Substitutions in a helical minibinder against a DUF1599 domain-containing protein

Target sequence: MDFKTIDTALTDLMERKNKAYGNAYKDNYEAFGTTYAAIEVFNKVNRIKTLVKNPDISDNGEHLFDSFVDLRNYAELAIKEMIERKEVPTDVLAKYKIETE

Starting binder sequence: SLEALRKSRKDNLDFLRGVLALAQAQLKKFTDEGASKELVDVLKNAVAYLKDVIKRVQKAKSVDEIDDIVVGAMQHLLRKMYGLTERQRQ

Co-folded model of the target and the binder:
Amino acid sequence: MDFKTIDTALTDLMERKNKAYGNAYKDNYEAFGTTYAAIEVFNKVNRIKTLVKNPDISDNGEHLFDSFVDLRNYAELAIKEMIERKEVPTDVLAKYKIETE
Amino acid sequence: SLEALRKSRKDNLDFLRGVLALAQAQLKKFTDEGASKELVDVLKNAVAYLKDVIKRVQKAKSVDEIDDIVVGAMQHLLRKMYGLTERQRQ
């Protein structure tokens, strides 16, 4: 299993979820900016901490893996909004070799 | 231990003060841009709420109490944000 296979599957899932919810992340980021982005990531980290402390929790079928998937996807959503809104200095963006049009 | 409580308080206050600063910057931006009264009021309320949360963390007497305050506060703020943007999509 390579990283690109994992990335493709998780990106497709994230895009389907955003489409189903009317692109709620984009709306919240537009209204609240990085305040919203930081709080979303914080809550996923706290969920992971709870599941690690209580490994016997099977709360509505939620697995530790699902929380890591959520954390990964919310971080990517934040990165996407920052790039699209031109919030990243060009020299910082160039460091990651991300081509934008 | 007392050292654990002090570190938890410091780390969480640093985080909360960072979130507060971001919220204040967003409030200033939207106020300057003439954003809707509803959006500006949600941000004003979030700023005031965060200041209260900081005071509660400062007075907390255990790591568990600090954790409960901060987790509850972040969940509360998310609920307000989603509530506002869901109404705007109507």

The site on the target, a DUF1599 domain-containing protein, was mostly helical. It presented hydrophobic side chains at Phe32, Tyr36, Ile39 and Phe42, a hydroxyl at Thr35, and acidic groups at Asp27, Glu30 and Glu40. The 90-residue binder met this surface with three helices. Each mutant was compared with the parent sequence, meaning the best design at that point. All structures and effects on binding were computed rather than measured, and may be mistaken.

Leu77Arg, in the binder's third helix, was expected to reduce affinity sharply. Leu77 had rested against target Ile39, whereas the mutant could not be placed reliably on the target. The likely difficulty was burying a long, charged side chain against a hydrophobic one.

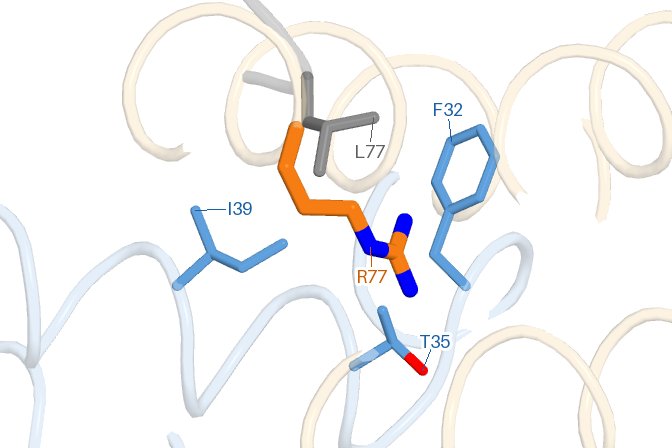
Leu77Arg is overlaid on the parent's pose, with the old side chain in gray, the new one in orange, and target Phe32, Thr35 and Ile39 in blue. Each close-up shows one of several predicted models, with close polar atoms joined by dashes; only those that persist from model to model count as bonds in the text.

At the next position, Leu78Pro was predicted to reduce affinity. The leucine had contacted target Tyr36, Ile39, Glu40 and Asn43, and no dependable binding arrangement emerged for the mutant. Proline lacks a backbone amide hydrogen and probably disturbed the third helix.

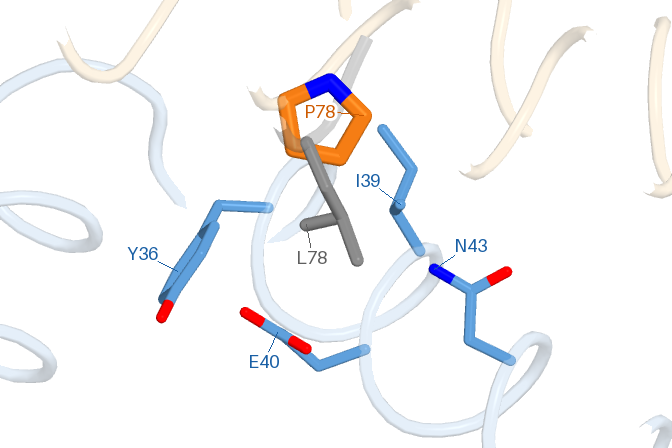
Leu78Pro is shown beside target Tyr36, Ile39, Glu40 and Asn43.

Ser8Ala, in the first helix, left expected affinity essentially unchanged. Neither residue made a consistent contact with the target, and serine was retained.

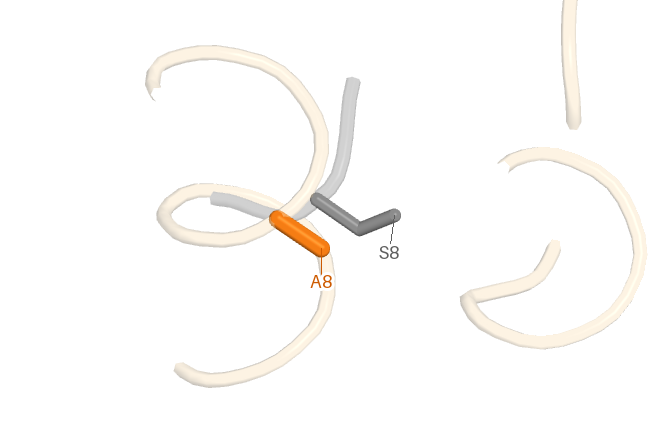
Ser8Ala is shown with no target residue near enough to be drawn.

The combination of Val19Ile in the first helix with Leu77Val and Tyr82Val in the third was expected to enhance affinity. Positions 19 and 77 both kept aliphatic contact with target Ile39. Val82 only grazed target Asn28 and Tyr36, giving up the tyrosine's hydrogen bonds to Tyr36 and Glu40. Binder Thr85 replaced Leu84 against target Phe32, and binder Arg89 reached target Ala24. Smaller side chains may have let the third helix settle differently, but no single substitution could be credited. All three entered the parent sequence.

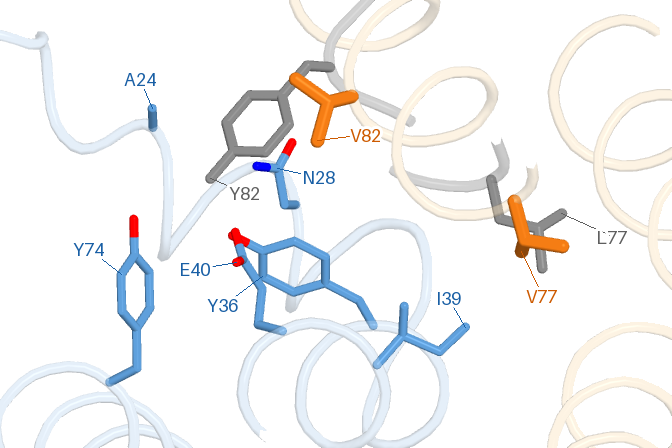
Tyr82Val and Leu77Val are shown with target residues including Asn28, Tyr36, Ile39 and Glu40.

No appreciable change in affinity was predicted for Gln26Glu in the first helix. Glutamate stayed against target Phe32 and added hydrogen bonds to Thr35 and the backbone of Thr34 and Thr35, while binder Leu22 lost its backbone hydrogen bond to Thr35. That loss, or the cost of stripping water from a carboxylate, may have offset the gains.

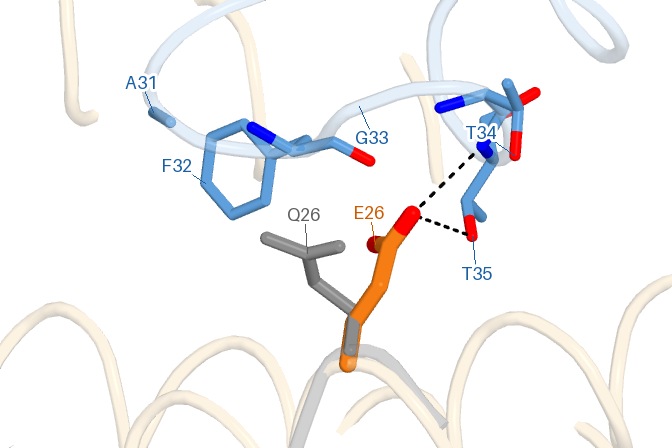
Gln26Glu appears alongside the target segment from Ala31 to Thr35.

Arg89Tyr, near the end of the third helix, was expected to reduce affinity. Arginine had lain against target Ala24 and formed a salt bridge with Asp27. Tyrosine still touched Asp27 but could not complement its charge, suggesting that the ion pair mattered.

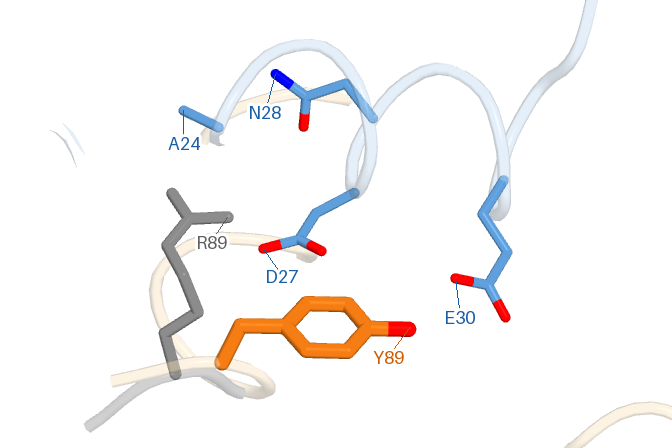
Arg89Tyr is shown near target Ala24, Asp27, Asn28 and Glu30.

Lower affinity was predicted when Gln26His was combined with Gln75His and Met81Val in the third helix. His26 extended its contact from target Phe32 to Gly33, position 75 remained at the fringe of Asn43, and Val81 added Asn28 to its partners Phe32 and Tyr36. However, binder Leu22 lost its hydrogen bond to target Thr35, and binder Leu78 and Thr85 parted from Ile39 and Phe32, respectively. The penalty could not be assigned to any one substitution.

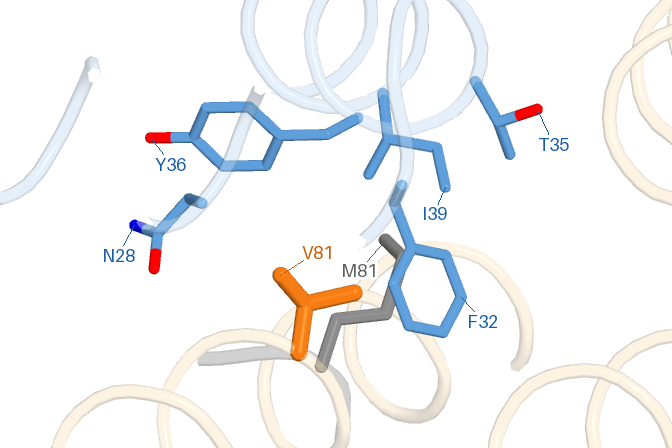
Met81Val is shown with target Asn28, Phe32, Thr35, Tyr36 and Ile39.

Leu84Tyr, in the third helix, was expected to enhance affinity. In the parent, Leu84 scarcely reached target Phe32, whereas tyrosine settled against it, although binder Thr85 lost its own contact there. The larger aromatic side chain plausibly covered the phenyl ring more effectively. Tyr84 was carried forward.

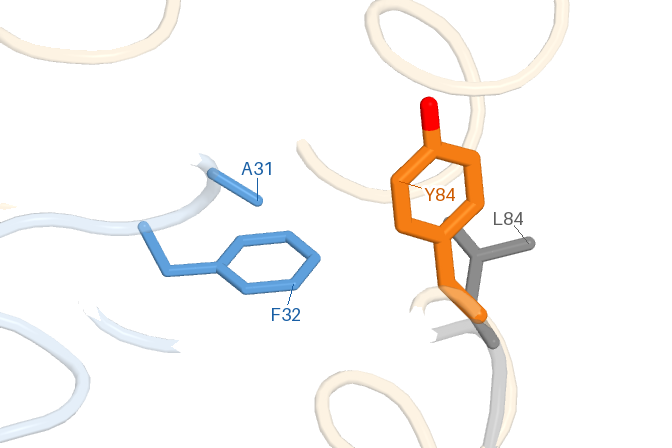
Leu84Tyr appears next to target Ala31 and Phe32.

For Phe30Lys, in the first helix, the predicted gain in affinity was large. Phenylalanine had simply leaned on target Ala31. Lysine preserved that contact and added both a salt bridge to target Glu30 and a hydrogen bond to its backbone. A hydrocarbon stem ending in a positive charge apparently suited this acidic edge, even though binder Glu33 now lay near the like-charged Glu30. Lys30 joined the parent sequence.

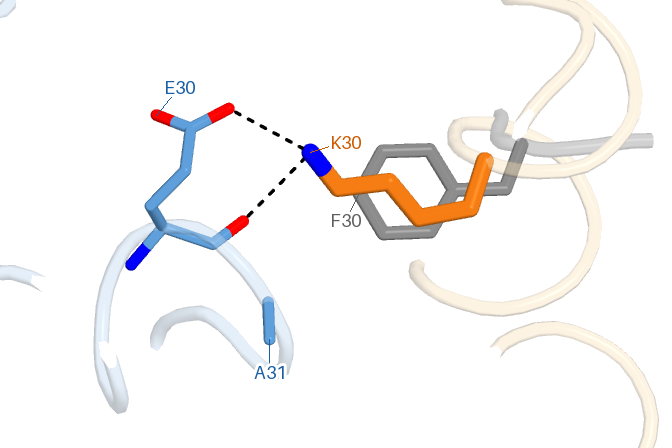
Phe30Lys is shown with target Glu30 and Ala31.

Met81Ile made little difference to expected affinity. Isoleucine maintained the third helix's contact with target Phe32 and Tyr36 and added Asn28. Around Phe32, binder Ala46 gained contact while Leu39 and Tyr84 lost it, so the packing seemed redistributed without net benefit. Methionine was kept.

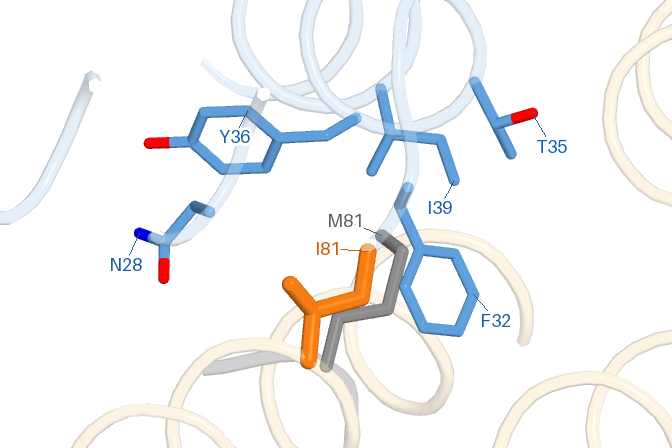
Met81Ile is shown among target Asn28, Phe32, Thr35, Tyr36 and Ile39.

Leu78Gly was predicted to leave affinity about where it was. Contacts with target Tyr36 and Glu40 disappeared, and glycine merely brushed Ile39. In possible compensation, binder Met74 gained a backbone hydrogen bond to target Asn43 and binder Met81 met Thr35. The leucine, though retained, thus appeared dispensable, which supported backbone disruption as the explanation for the earlier proline result.

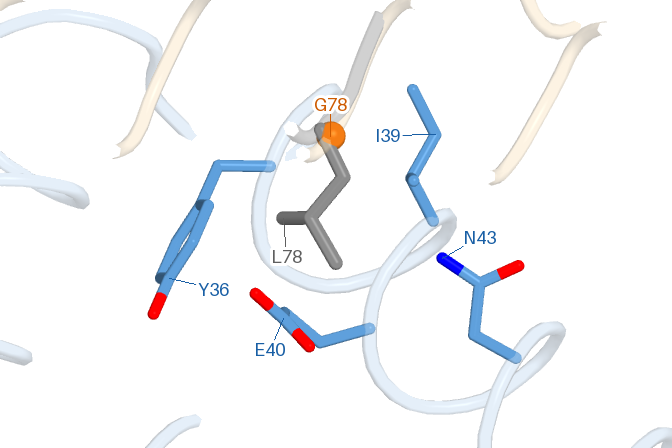
Leu78Gly appears opposite target Tyr36, Ile39, Glu40 and Asn43.

Leu43Val in the second helix, together with Met74His and Leu78Ile in the third, was expected to reduce affinity. Val43 still met target Phe32, and Ile78 added Ile39 to the leucine's contacts. His74 kept Ile39 but lost Phe42, both of which methionine had spanned. A more polar residue in that hydrophobic patch was a plausible cause, although it was not tested alone.

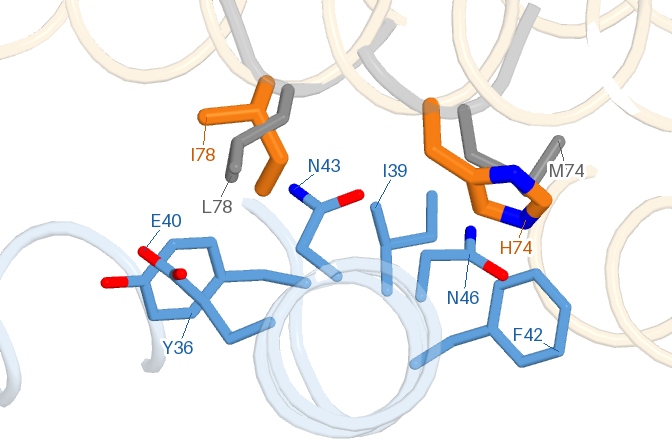
Leu78Ile and Met74His are shown with target residues including Tyr36, Ile39, Glu40 and Phe42.

With Gln26Trp, predicted affinity fell. Tryptophan retained the glutamine's contact with target Phe32 and its hydrogen bond to the Ala31 backbone, and also spread over Ala31 and Gly33. Its bulk may have unsettled its first-helix neighbours, since Leu22 lost its hydrogen bond to target Thr35 and Lys30 lost contact with Ala31.

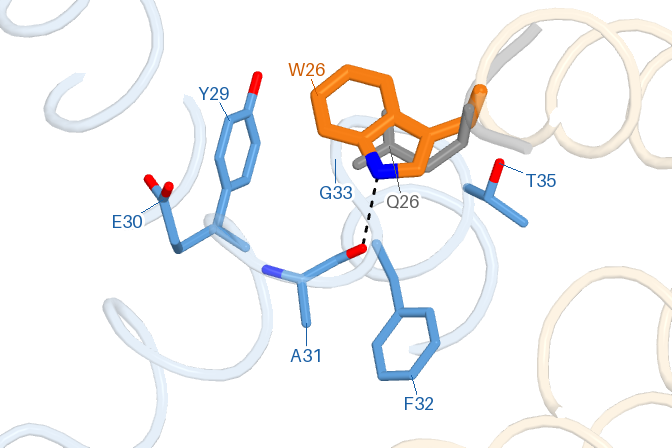
Gln26Trp is shown beside target residues including Ala31, Phe32, Gly33 and Thr35.

Leu22Ala, also in the first helix, was expected to be neutral for affinity. Alanine preserved both the contact with target Thr35 and the backbone hydrogen bond to it, so the longer side chain apparently contributed little. The parent sequence stayed as it was.

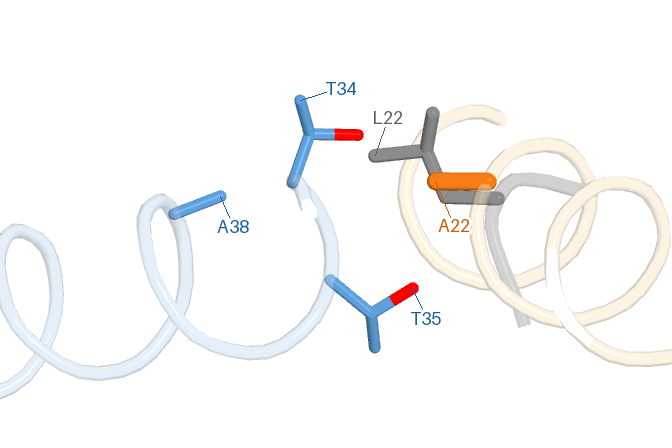
Leu22Ala appears with target Thr34, Thr35 and Ala38.

A mutant carrying Phe15Met and Ala23Leu in the first helix and Leu39Ile in the second was predicted to bind far more weakly. Met15 remained on target Phe42, but Leu23 traded a backbone hydrogen bond to Thr35 for packing, and Ile39 largely withdrew from Ala31 and Phe32. Binder Ile19 and Met74 also lost target Ile39, and a new salt bridge from binder Asp67 to target Lys53 did not make up the deficit. Added bulk at position 23 may have wedged the surfaces apart, though the substitutions were not separated.

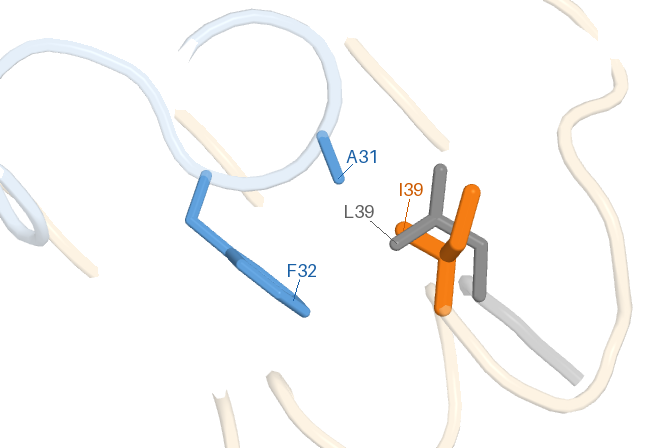
Leu39Ile is shown near target Ala31 and Phe32.

Val82Arg, in the third helix, produced no clear shift in expected affinity and was not adopted. Valine had only skimmed target Asn28 and Tyr36, whereas arginine formed a salt bridge with Glu40. The contacts did not explain why this pairing brought no benefit.

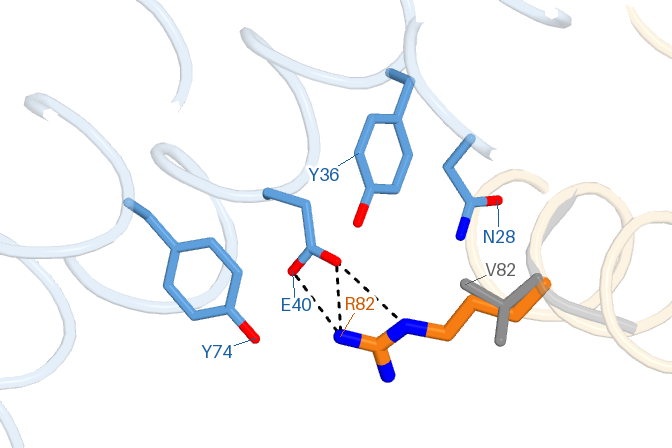
Val82Arg is shown with target Asn28, Tyr36, Glu40 and Tyr74.

Together, Leu39Ala, Leu43Lys and Leu78Phe were expected to reduce affinity. In the second helix, Ala39 no longer reached target Ala31 or Phe32, while Lys43 stayed against Phe32 and hydrogen bonded to the Ala31 backbone. Phe78 added Ile39 to the existing Tyr36 and Glu40 contacts. Poorer hydrophobic cover of Phe32 may have outweighed these additions, but the individual effects were unresolved.

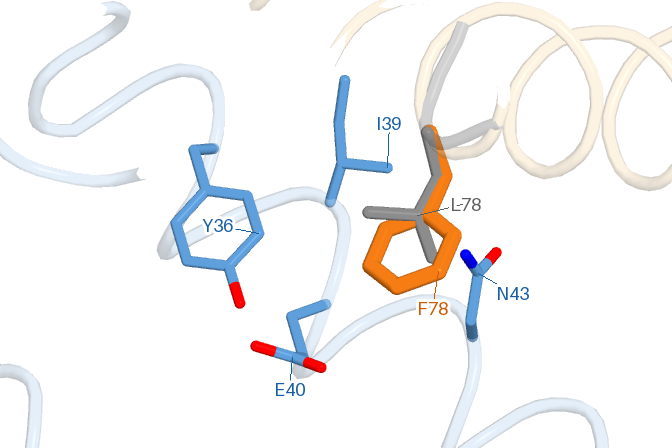
Leu78Phe appears beside target Tyr36, Ile39, Glu40 and Asn43.

The third-helix substitutions Met74Gln, Met81Leu and Arg89Met lowered predicted affinity substantially. Gln74 kept target Phe42 and hydrogen bonded to Asn46 but lost Ile39, while Leu81 maintained contact with Phe32 and Tyr36. Met89 surrendered the Ala24 contact and the Asp27 salt bridge, making only glancing contact with Tyr21 and Gly22. The losses at binder positions 74 and 89 echoed earlier mutants, and both may have contributed.

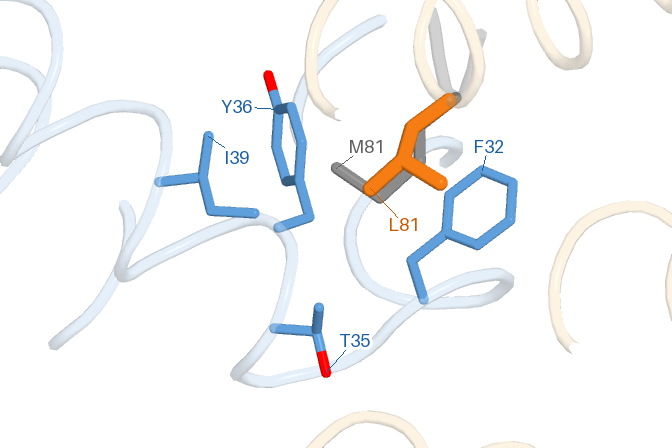
Met81Leu is shown with target Phe32, Thr35, Tyr36 and Ile39.

Arg87Lys, in the third helix, was not expected to alter affinity appreciably. It conserved the positive charge at a position where neither side chain consistently engaged the target.

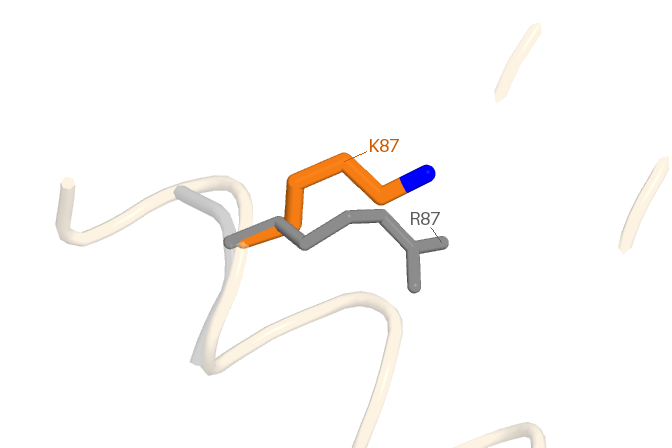
Arg87Lys is shown without target residues, none being close enough to draw.

The best design overall carried Val19Ile, Phe30Lys, Leu77Val, Tyr82Val and Leu84Tyr. Its interface was modelled with confidence, and its expected affinity was much higher than that of the starting binder.

Final binder sequence: SLEALRKSRKDNLDFLRGILALAQAQLKKKTDEGASKELVDVLKNAVAYLKDVIKRVQKAKSVDEIDDIVVGAMQHVLRKMVGYTERQRQ

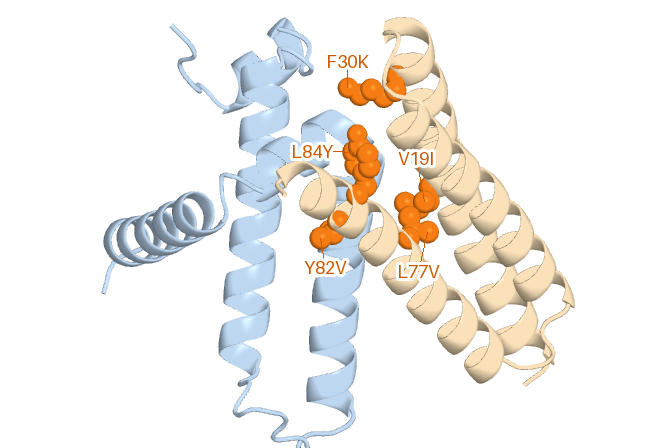
The whole final complex shows the target in pale blue and the binder in pale orange, with side chains that differ from the start as orange spheres.

Taken together, the predictions favored a hydrophobic interface with specifically placed positive charges. Target Phe32 was surrounded by binder Leu39, Val42, Leu43, Met81 and Tyr84, with the aromatic residue preferred to leucine at 84. Target Ile39 and Phe42 were covered by nonpolar side chains at binder positions 15, 19, 70, 74 and 77, although much of the evidence there came from combined substitutions. Lysine at 30 and arginine at 89 were favored opposite target Glu30 and Asp27, whereas a salt bridge from position 82 to Glu40 added nothing evident. Binder positions 22 and 78 tolerated much smaller residues, and 8 and 87 accepted conservative changes. The predictions argued against charge at 77, proline at 78, tryptophan at 26 and loss of the positive charge at 89, and more tentatively against polar residues at 74, bulk at 23 and thinner hydrophobic cover over target Phe32.